# Mutating an antibody Fv against a T9SS type A sorting domain-containing protein

Target sequence: NHVINPSTQTNIEGLSIYPNPVNNQRTFINIASKLSLIKNIEVFDVLGKRVFTTVLSGKELNISNLRKGVYILRITENNISESRKLVIK

Starting Fv: VH: QVQLQQSGSEMARPGASVKLPCKASGDTSNIYVMHWVKQRHGHGPEWIGNIFSPFGVINYAEKFKNKVTLTVDRSSRTVYMHLSRLTSEDSAVYYCTRGDGDTAFAYWGQGTSLTVSS VL: DILMTQTPLSLPVSLGDQASISCRSSQNLVDDDGDTWLEWYLQRPGQSPKLLIYKVSNRASGVPDRFSGSGSGTDFTLKISRVEAEDLGIYYCFQLYNLRATFGGGTKLEIK

A model of the two together, with the target as the first chain:
Amino acid sequence: NHVINPSTQTNIEGLSIYPNPVNNQRTFINIASKLSLIKNIEVFDVLGKRVFTTVLSGKELNISNLRKGVYILRITENNISESRKLVIK
Amino acid sequence: QVQLQQSGSEMARPGASVKLPCKASGDTSNIYVMHWVKQRHGHGPEWIGNIFSPFGVINYAEKFKNKVTLTVDRSSRTVYMHLSRLTSEDSAVYYCTRGDGDTAFAYWGQGTSLTVSS
Amino acid sequence: DILMTQTPLSLPVSLGDQASISCRSSQNLVDDDGDTWLEWYLQRPGQSPKLLIYKVSNRASGVPDRFSGSGSGTDFTLKISRVEAEDLGIYYCFQLYNLRATFGGGTKLEIK
């Protein structure tokens, strides 16, 4: 009988994105966390448009279709959401 | 349910500056993308710019970049639009708005009516 | 900036008529994500604008199905199948391409 206790945390422990800033010639960035669980990623441009979403089971987020600029990532793991600013140069 | 609170009316003299607040309530999102829209009486709306809270990322329409400064107070969930060197052409209703990721202006404040006169 | 041109500037109708409003952009509005970020708003007298249509053809929540949007590239249309009194006001198209956001000049829907 497996019971997974939902986290009462308000943040995603160990959450990091790298490299950031990232050169727009790179295909991927890494999104890492202590638990390394499946993550839902929403990418917003600076006008607030949700320009894509994806589910990551690994670390690598494909950024090849994003032009240079500033983006906001909303990252959800284990029903906890955090945001990060991504800069693509 | 997001609600955007703005002051109802503001008065100012030419050459002065004014600071217009927009406070979001009912929203638990950690991302605030707040837009501002100007509408002079008898004219269509004009997009002024926007600000991402919490990161303070700001974009301005070219027409407004030397007139407007946007700032955010995260603790009060309030965005401020600062207008400088006021002239009668700045007399307008100023709306703050918020998108939902799929639309630009899903939520609108009631607007602040700014009157600039001697 | 991207110029958004609406026609007609004024559209007199009788209640129950079909109405059609055109919006043309100075450049293609299909963004890198394959979406077209074109919206329609109605501003009734004394009110803030209200979202009707987003991404060309999707009705916003609570918007009656008599409103429909269509178009692609640079040419977009808002249609109202049977005009009701609450539909009177000024209609604006709006684009949100890349980092540029502009409104059209407006179309006033009014009684003949």
């Amino acid at each position: 009988n497996h019971v997974i206790n939902p986290s009462t945390q308000t943040n995603i422990e160990g959450l990091s994105i790298y490299p950031n800033p990232v050169n727009n010639q790179r295909t991927f960035i890494n999104i890492a966390s202590k638990l390394s669980l499946i993550k839902n990623i929403e990418v917003f441009d600076v006008l607030g448009k949700r320009v894509f979403t994806t589910v990551l089971s690994g670390k690598e987020l494909n950024i090849s279709n994003l032009r240079k600029g500033v983006y906001i990532l909303r990252i959800t793991e284990n029903n906890i959401s955090e945001s990060r600013k991504l800069v693509i140069k | 349910q997001v609600q955007l609170q703005q002051s109802g009316s503001e008065m100012a003299r030419p050459g002065a500056s004014v600071k217009l607040p927009c406070k979001a309530s009912g929203d638990t999102s950690n991302i605030y993308v707040m837009h501002w829209v100007k509408q002079r009486h008898g004219h269509g709306p004009e997009w002024i710019g926007n600000i991402f809270s919490p990161f303070g990322v700001i974009n301005y329409a070219e027409k407004f970049k030397n007139k407007v400064t946007l700032t955010v107070d995260r603790s009060s969930r309030t965005v401020y639009m600062h207008l400088s060197r006021l002239t009668s052409e700045d007399s307008a209703v100023y709306y703050c708005t918020r998108g939902d990721g799929d639309t630009a202006f899903a939520y609108w404040g009631q607007g602040t009516s700014l009157t600039v006169s001697s | 900036d991207i110029l958004m041109t609406q026609t007609p500037l004024s559209l007199p109708v009788s209640l129950g008529d079909q109405a059609s409003i055109s919006c043309r952009s100075s450049q293609n509005l299909v963004d890198d994500d394959g979406d077209t970020w074109l919206e329609w708003y109605l501003q009734r007298p004394g009110q803030s604008p209200k979202l009707l249509i987003y991404k060309v053809s999707n009705r916003a929540s609570g918007v009656p199905d008599r409103f429909s949007g269509s178009g692609s590239g640079t040419d977009f249309t808002l249609k109202i199948s049977r005009v009701e009194a609450e539909d009177l006001g000024i209609y604006y198209c709006f684009q949100l391409y890349n980092l540029r956001a502009t409104f059209g000049g407006g179309t006033k829907l009014e009684i003949k």

The target is a T9SS type A sorting domain-containing protein from Flavobacteriaceae, possibly represented here by a single domain. Residues are numbered sequentially along each chain, without an antibody numbering scheme. All structures and outcomes below are computed predictions, with no experimental test behind them.

The site centers on a target loop made of Asp45, Val46, Leu47, Gly48, Lys49 and Arg50. Beside it lies a strand surface bearing target Phe44, Ile72, Arg74 and Ser83 to Lys85. In the starting model, heavy-chain CDR-H1 and CDR-H2 cover these strands and the loop's hydrophobic portion, while CDR-H3 meets target Arg50. The light chain faces target Leu47, Lys49 and, on another loop, Arg67.

Each candidate is made from and compared with the template, meaning the best design so far.

## 1. Heavy-chain p.Asp100Glu

This CDR-H3 mutation is computed to be strongly unfavorable. In the template, heavy-chain Asp100 hydrogen-bonds through its backbone to target Arg50. With glutamate, the complex cannot be modelled reliably, so there are no new contacts to inspect. Glutamate keeps both the charge and the backbone atoms, and the old contact alone does not explain why an extra methylene costs so much. The template is unchanged.

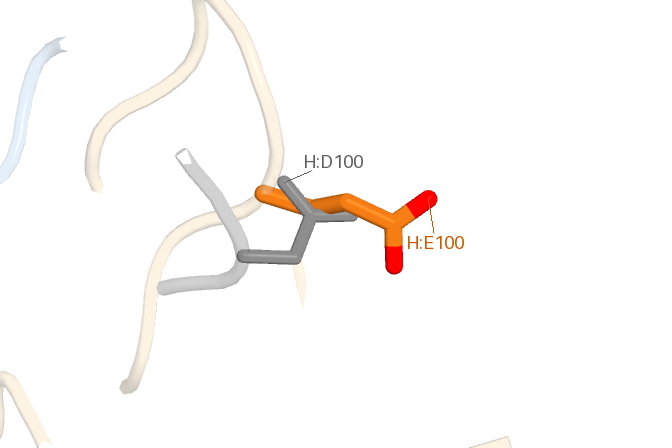
Heavy-chain p.Asp100Glu, with the old side chain gray and the new one orange; target residues, blue in these close-ups, are too distant to be drawn here. Here and below, any dashes link polar atoms that lie close in one sampled model; the text goes by what most predictions agree on, which may be fewer bonds.

## 2. Light-chain p.Tyr97His

Histidine at this CDR-L3 position is expected to leave affinity about the same. Light-chain Tyr97 only grazes target Lys49, and histidine makes no consistent contact.

Nearby, light-chain Leu96 loses its packing and backbone hydrogen bond with target Lys49. Meanwhile, heavy-chain Asn59 and light-chain Leu99 reach target Leu47, and heavy-chain Asn30 hydrogen-bonds to the backbone of target Ser81. These gains and losses may cancel. The mutation is not adopted.

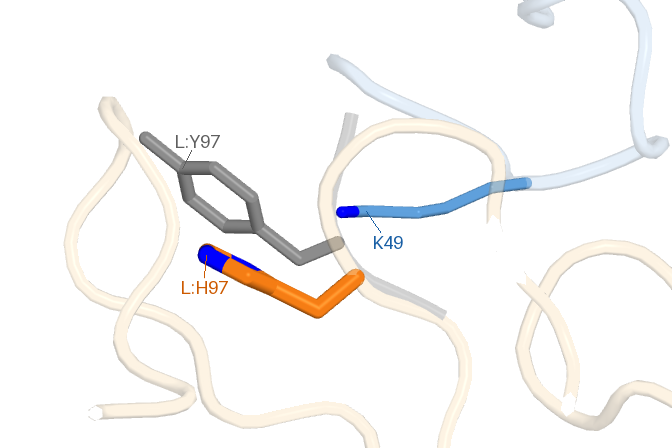
Light-chain p.Tyr97His beside target Lys49.

## 3. Light-chain p.Asp33Phe

This CDR-L1 mutation is predicted to destabilize the complex severely. Light-chain Asp33 originally brushes target Arg50 and Val51. The candidate docks differently, with the phenylalanine against target Lys68 and its backbone hydrogen-bonded to target Arg67. A plausible reading is that the aspartate's negative charge helps orient CDR-L1 toward this basic region, even with little direct contact. Aspartate stays.

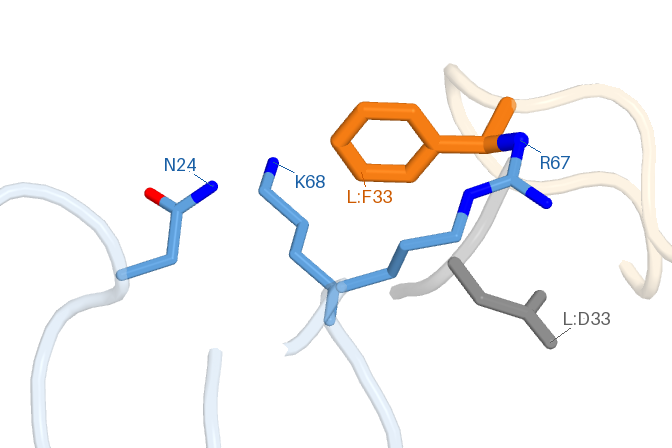
Light-chain p.Asp33Phe with target Asn24, Arg67 and Lys68, the old binder superimposed on the new pose.

## 4. Heavy-chain p.Phe52Tyr

Adding a hydroxyl to this CDR-H2 ring is expected to reduce affinity. Heavy-chain Phe52 rests against target Asp45, Val46, Gly48 and Ile72. Tyrosine keeps most of that packing and hydrogen-bonds to the backbone of target Asp45 and Gly48, but light-chain Asp31 loses its salt bridge to target Lys49.

A hydroxyl must shed water to enter an interface, so its new bonds may bring little net gain, leaving the lost salt bridge uncompensated. The template keeps phenylalanine.

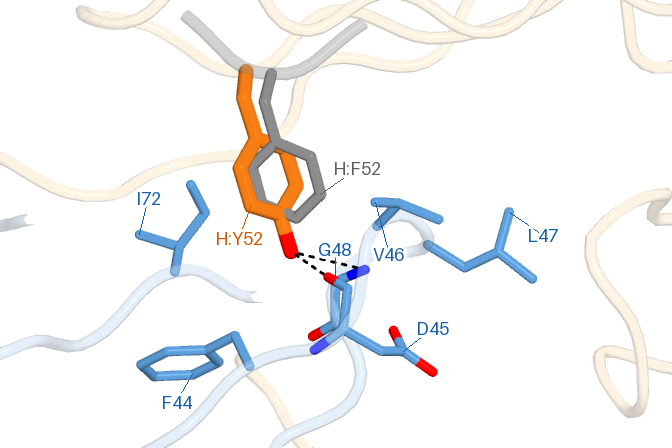
Heavy-chain p.Phe52Tyr among target Phe44 through Gly48 and Ile72.

## 5. Heavy-chain p.Gly101Thr

Threonine in this part of CDR-H3 is computed to be highly unfavorable. Heavy-chain Gly101 forms a backbone-to-backbone hydrogen bond with target Arg50, whereas the candidate yields no trustworthy binding geometry. Such a close approach probably leaves little room for a branched side chain, or requires backbone angles that suit glycine. The candidate is dropped.

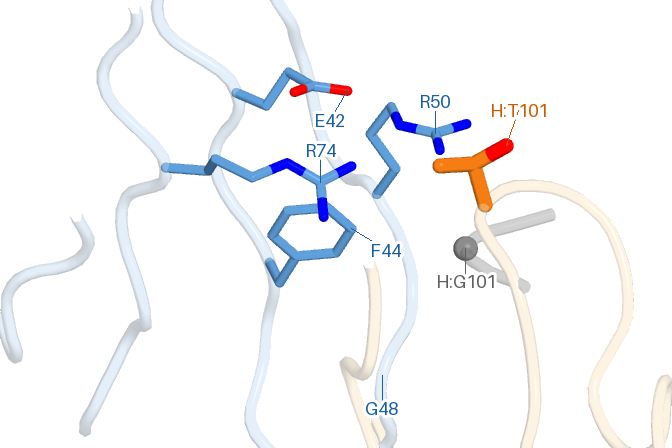
Heavy-chain p.Gly101Thr overlaid on the template's pose, near target Glu42, Phe44, Gly48, Arg50 and Arg74.

## 6. Light-chain p.Asp31Asn

Exchanging this CDR-L1 acid for its amide is expected to reduce affinity sharply. Light-chain Asp31 forms salt bridges with target Lys49 and Arg67. Asparagine instead lies against target Lys68 in an altered pose. Because the side chains are nearly the same size, loss of charge is the likeliest cause. The starting Fv remains the template.

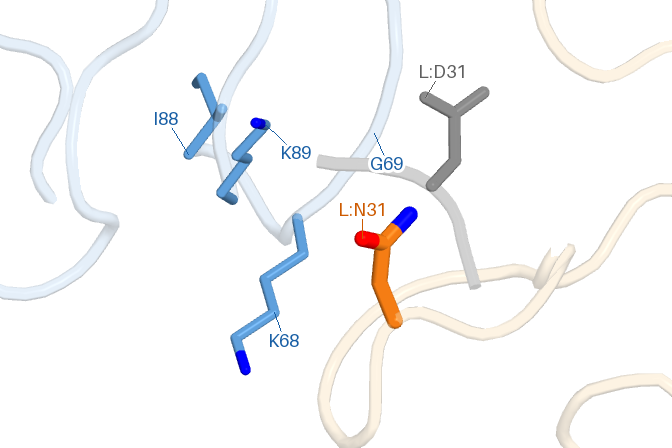
Light-chain p.Asp31Asn with target Lys68, Gly69, Ile88 and Lys89, the old binder superimposed on the new pose.

## 7. Heavy-chain p.Val33Phe and p.Val57Ile

Together, these mutations are computed to be roughly neutral. In CDR-H1, heavy-chain Val33 touches target Gly48, and phenylalanine extends that reach to target Phe44, Val46 and Leu47. In CDR-H2, heavy-chain Ile57 keeps valine's contact with target Val46 and adds target Ile72.

Light-chain Leu99 also gains target Leu47, but heavy-chain Phe52 loses target Asp45 and Val46. The larger residues may mostly redistribute packing over an already covered surface. Neither is carried forward.

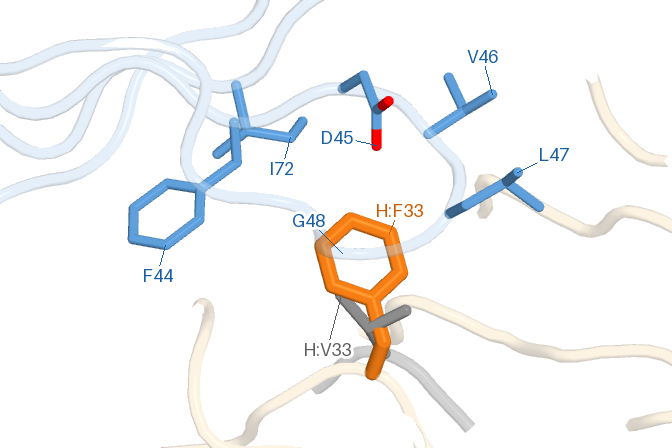
Heavy-chain p.Val33Phe with target Phe44 through Gly48 and Ile72.

## 8. Heavy-chain p.Ile31Val and light-chain p.Asp33Ser

This pair is predicted to destabilize the complex greatly. Heavy-chain Ile31, in CDR-H1, lies against target Phe44, Arg74 and Ser83, of which valine retains only Phe44. The pose changes, and light-chain Ser33 skims target Arg67 instead of Arg50 and Val51.

The effects cannot be separated here, although the result echoes candidate 3, which removes the same negative charge. Both mutations are discarded.

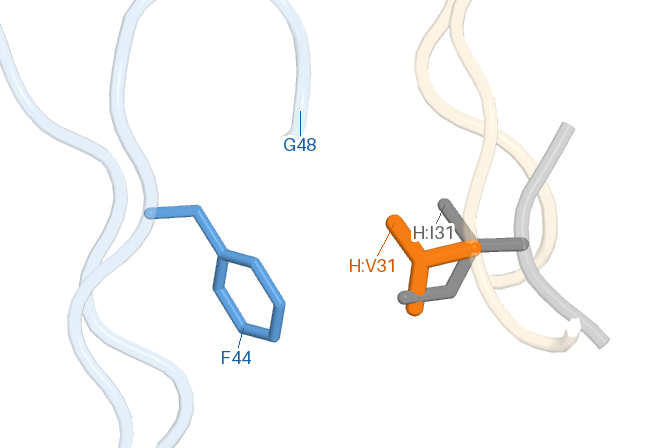
Heavy-chain p.Ile31Val with target Phe44 and Gly48, the old binder superimposed on the new pose.

## 9. Heavy-chain p.Ile31Val and light-chain p.Trp37Tyr

Affinity is expected to change little with this combination. Heavy-chain Val31 again contacts only target Phe44. In CDR-L1, light-chain Trp37 lies against target Lys49, whereas tyrosine meets target Val46 and Leu47 in a different docking arrangement.

That valine is tolerated here points toward the serine as the problem in candidate 8, though the shifting poses make this tentative. The template stays as it is.

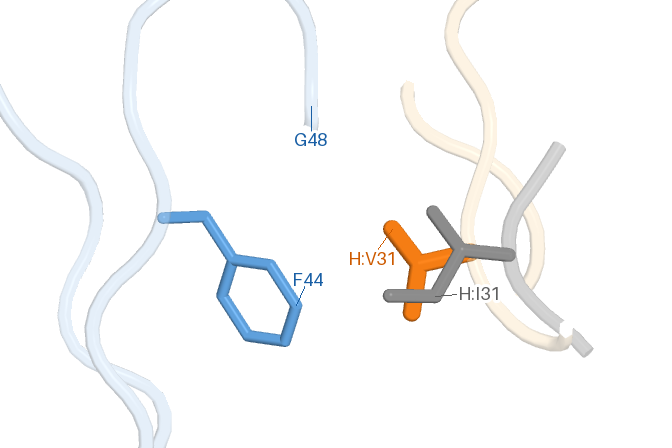
Heavy-chain p.Ile31Val near target Phe44 and Gly48, with the old binder placed on this candidate's pose.

## 10. Heavy-chain p.Asn50Trp

This CDR-H2 mutation is computed to be very unfavorable. Heavy-chain Asn50 hydrogen-bonds to the backbone of target Val46, and with tryptophan no dependable pose emerges. The bulky indole probably both disrupts that bond and crowds the space receiving the target loop. Asparagine is retained.

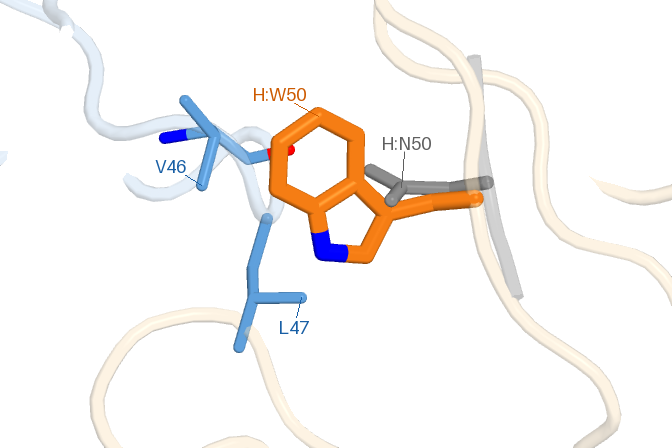
Heavy-chain p.Asn50Trp overlaid on the template's pose, beside target Val46 and Leu47.

## 11. Heavy-chain p.Gly101Val and light-chain p.Asp31Asn

Combining these mutations is expected to reduce affinity drastically. In the template, heavy-chain Gly101 bonds to the backbone of target Arg50, and light-chain Asp31 pairs with target Lys49 and Arg67. The candidate cannot be placed on the target with confidence.

The asparagine is already damaging alone in candidate 6, so valine's share is unknown, although it is branched like the threonine of candidate 5. Neither mutation is kept.

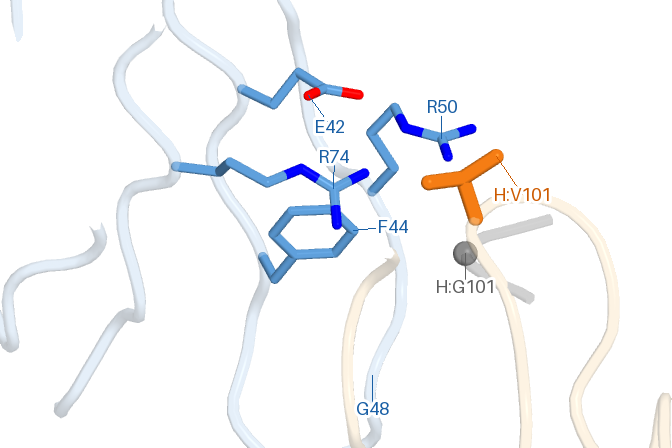
Heavy-chain p.Gly101Val overlaid on the template's pose, near target Glu42, Phe44, Gly48, Arg50 and Arg74.

## 12. Light-chain p.Leu96Ala and p.Tyr97His

These neighboring CDR-L3 mutations are predicted to stabilize the complex. Light-chain Ala96 gives up leucine's packing against target Leu47 and Lys49 but preserves the backbone hydrogen bond to that lysine. Light-chain His97, like tyrosine, makes only glancing contact with it. Light-chain Leu99 now settles against target Asp45 and Leu47, while heavy-chain Val57 loses target Val46.

Histidine alone is neutral in candidate 2, so the gain appears to require alanine, by itself or together with histidine. A smaller side chain may let CDR-L3 fit the target loop more comfortably. This candidate becomes the template, with both mutations.

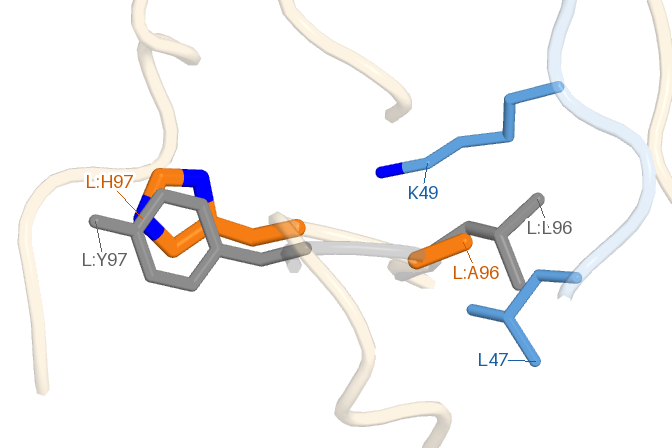
Light-chain p.Leu96Ala and p.Tyr97His beside target Leu47 and Lys49.

## 13. Heavy-chain p.Ala104Ile

Enlarging this CDR-H3 residue is expected to enhance affinity. Heavy-chain Ala104 has no persistent contact with the target, whereas isoleucine reaches target Lys49. Heavy-chain Val57 also regains target Val46.

Lysine carries its charge at the end of a long hydrocarbon stem, which can make a good partner for a nonpolar side chain. Isoleucine probably fills unused space beside it. The mutation joins the template.

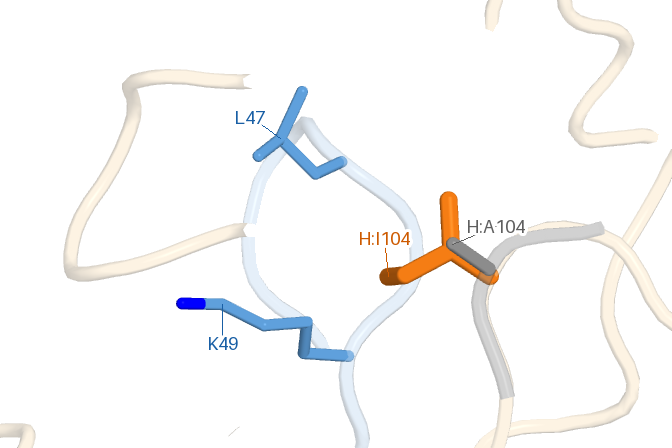
Heavy-chain p.Ala104Ile with target Leu47 and Lys49.

## 14. Light-chain p.Trp37Glu

Glutamate at this CDR-L1 position is predicted to destabilize the complex severely. It touches target Lys49, as tryptophan does, and adds a salt bridge to it. However, light-chain Asp31 loses its own bridge to that lysine. Heavy-chain Ile31 and Val57 lose target Arg74 and Val46, respectively, although heavy-chain Ile104 gains target Leu47.

The new ion pair seems merely to replace an existing one, while sacrificing a broad aromatic surface and adding charge to an already acidic loop. Tryptophan stays.

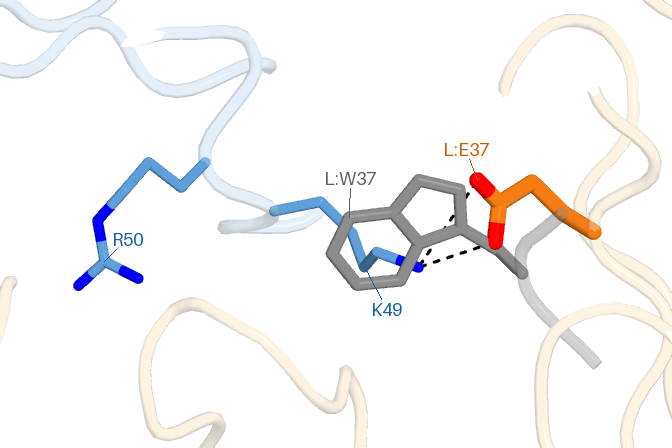
Light-chain p.Trp37Glu beside target Lys49 and Arg50.

## 15. Heavy-chain p.Phe52Tyr

On the current template, this mutation is computed to be about neutral. Heavy-chain Phe52 contacts target Phe44, Val46, Gly48 and Ile72, and tyrosine keeps only the last. Heavy-chain Ile31 picks up target Phe44, perhaps compensating.

Unlike in candidate 4, the salt bridge from light-chain Asp31 survives, which may explain the milder result. The hydroxyl offers no predicted advantage in either background, and phenylalanine is retained.

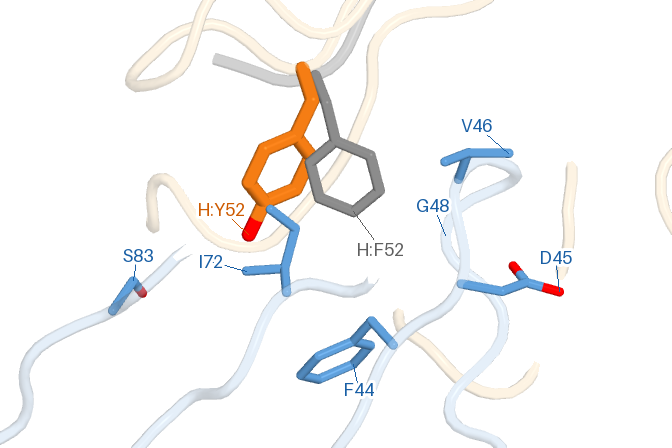
Heavy-chain p.Phe52Tyr among target Phe44, Asp45, Val46, Gly48, Ile72 and Ser83.

## The resulting design

The best design is candidate 13, carrying light-chain p.Leu96Ala and p.Tyr97His with heavy-chain p.Ala104Ile. It is computed to be far more favorable than the starting Fv, and its interface is modelled with confidence.

Final Fv: VH: QVQLQQSGSEMARPGASVKLPCKASGDTSNIYVMHWVKQRHGHGPEWIGNIFSPFGVINYAEKFKNKVTLTVDRSSRTVYMHLSRLTSEDSAVYYCTRGDGDTIFAYWGQGTSLTVSS VL: DILMTQTPLSLPVSLGDQASISCRSSQNLVDDDGDTWLEWYLQRPGQSPKLLIYKVSNRASGVPDRFSGSGSGTDFTLKISRVEAEDLGIYYCFQAHNLRATFGGGTKLEIK

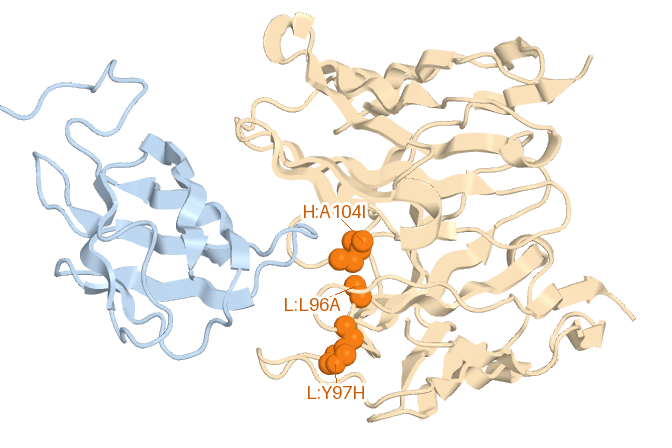
The whole final complex, with the target pale blue, the binder pale orange and side chains that differ from the start as orange spheres.

## What this target wants from a binder

The predictions favor a binder that grips the backbone of the target loop. Heavy-chain Asn50, His35 and Gly101 hydrogen-bond to the main chain of target Val46, Leu47 and Arg50, respectively. Around them, hydrophobic heavy-chain Ile31, Val33, Trp47, Phe52, Phe55 and Val57, with light-chain Leu99, cover the loop and adjacent strands.

For the target's basic residues, the models favor acidic partners: light-chain Asp31 for Lys49, light-chain Asp32 for Arg67 and heavy-chain Asp102 for Arg50, though only the first is probed by mutation. Target Lys49 also appears best served by nonpolar packing from light-chain Trp37 and heavy-chain Ile104, with a small residue at light-chain position 96, tested only alongside light-chain His97.

The predictions argue against adding bulk at heavy-chain positions 50 and 101, lengthening heavy-chain Asp100, removing the charge of light-chain Asp31 or Asp33, and trading light-chain Trp37 for an acid. They favor new packing that leaves the existing hydrogen bonds and salt bridges in place.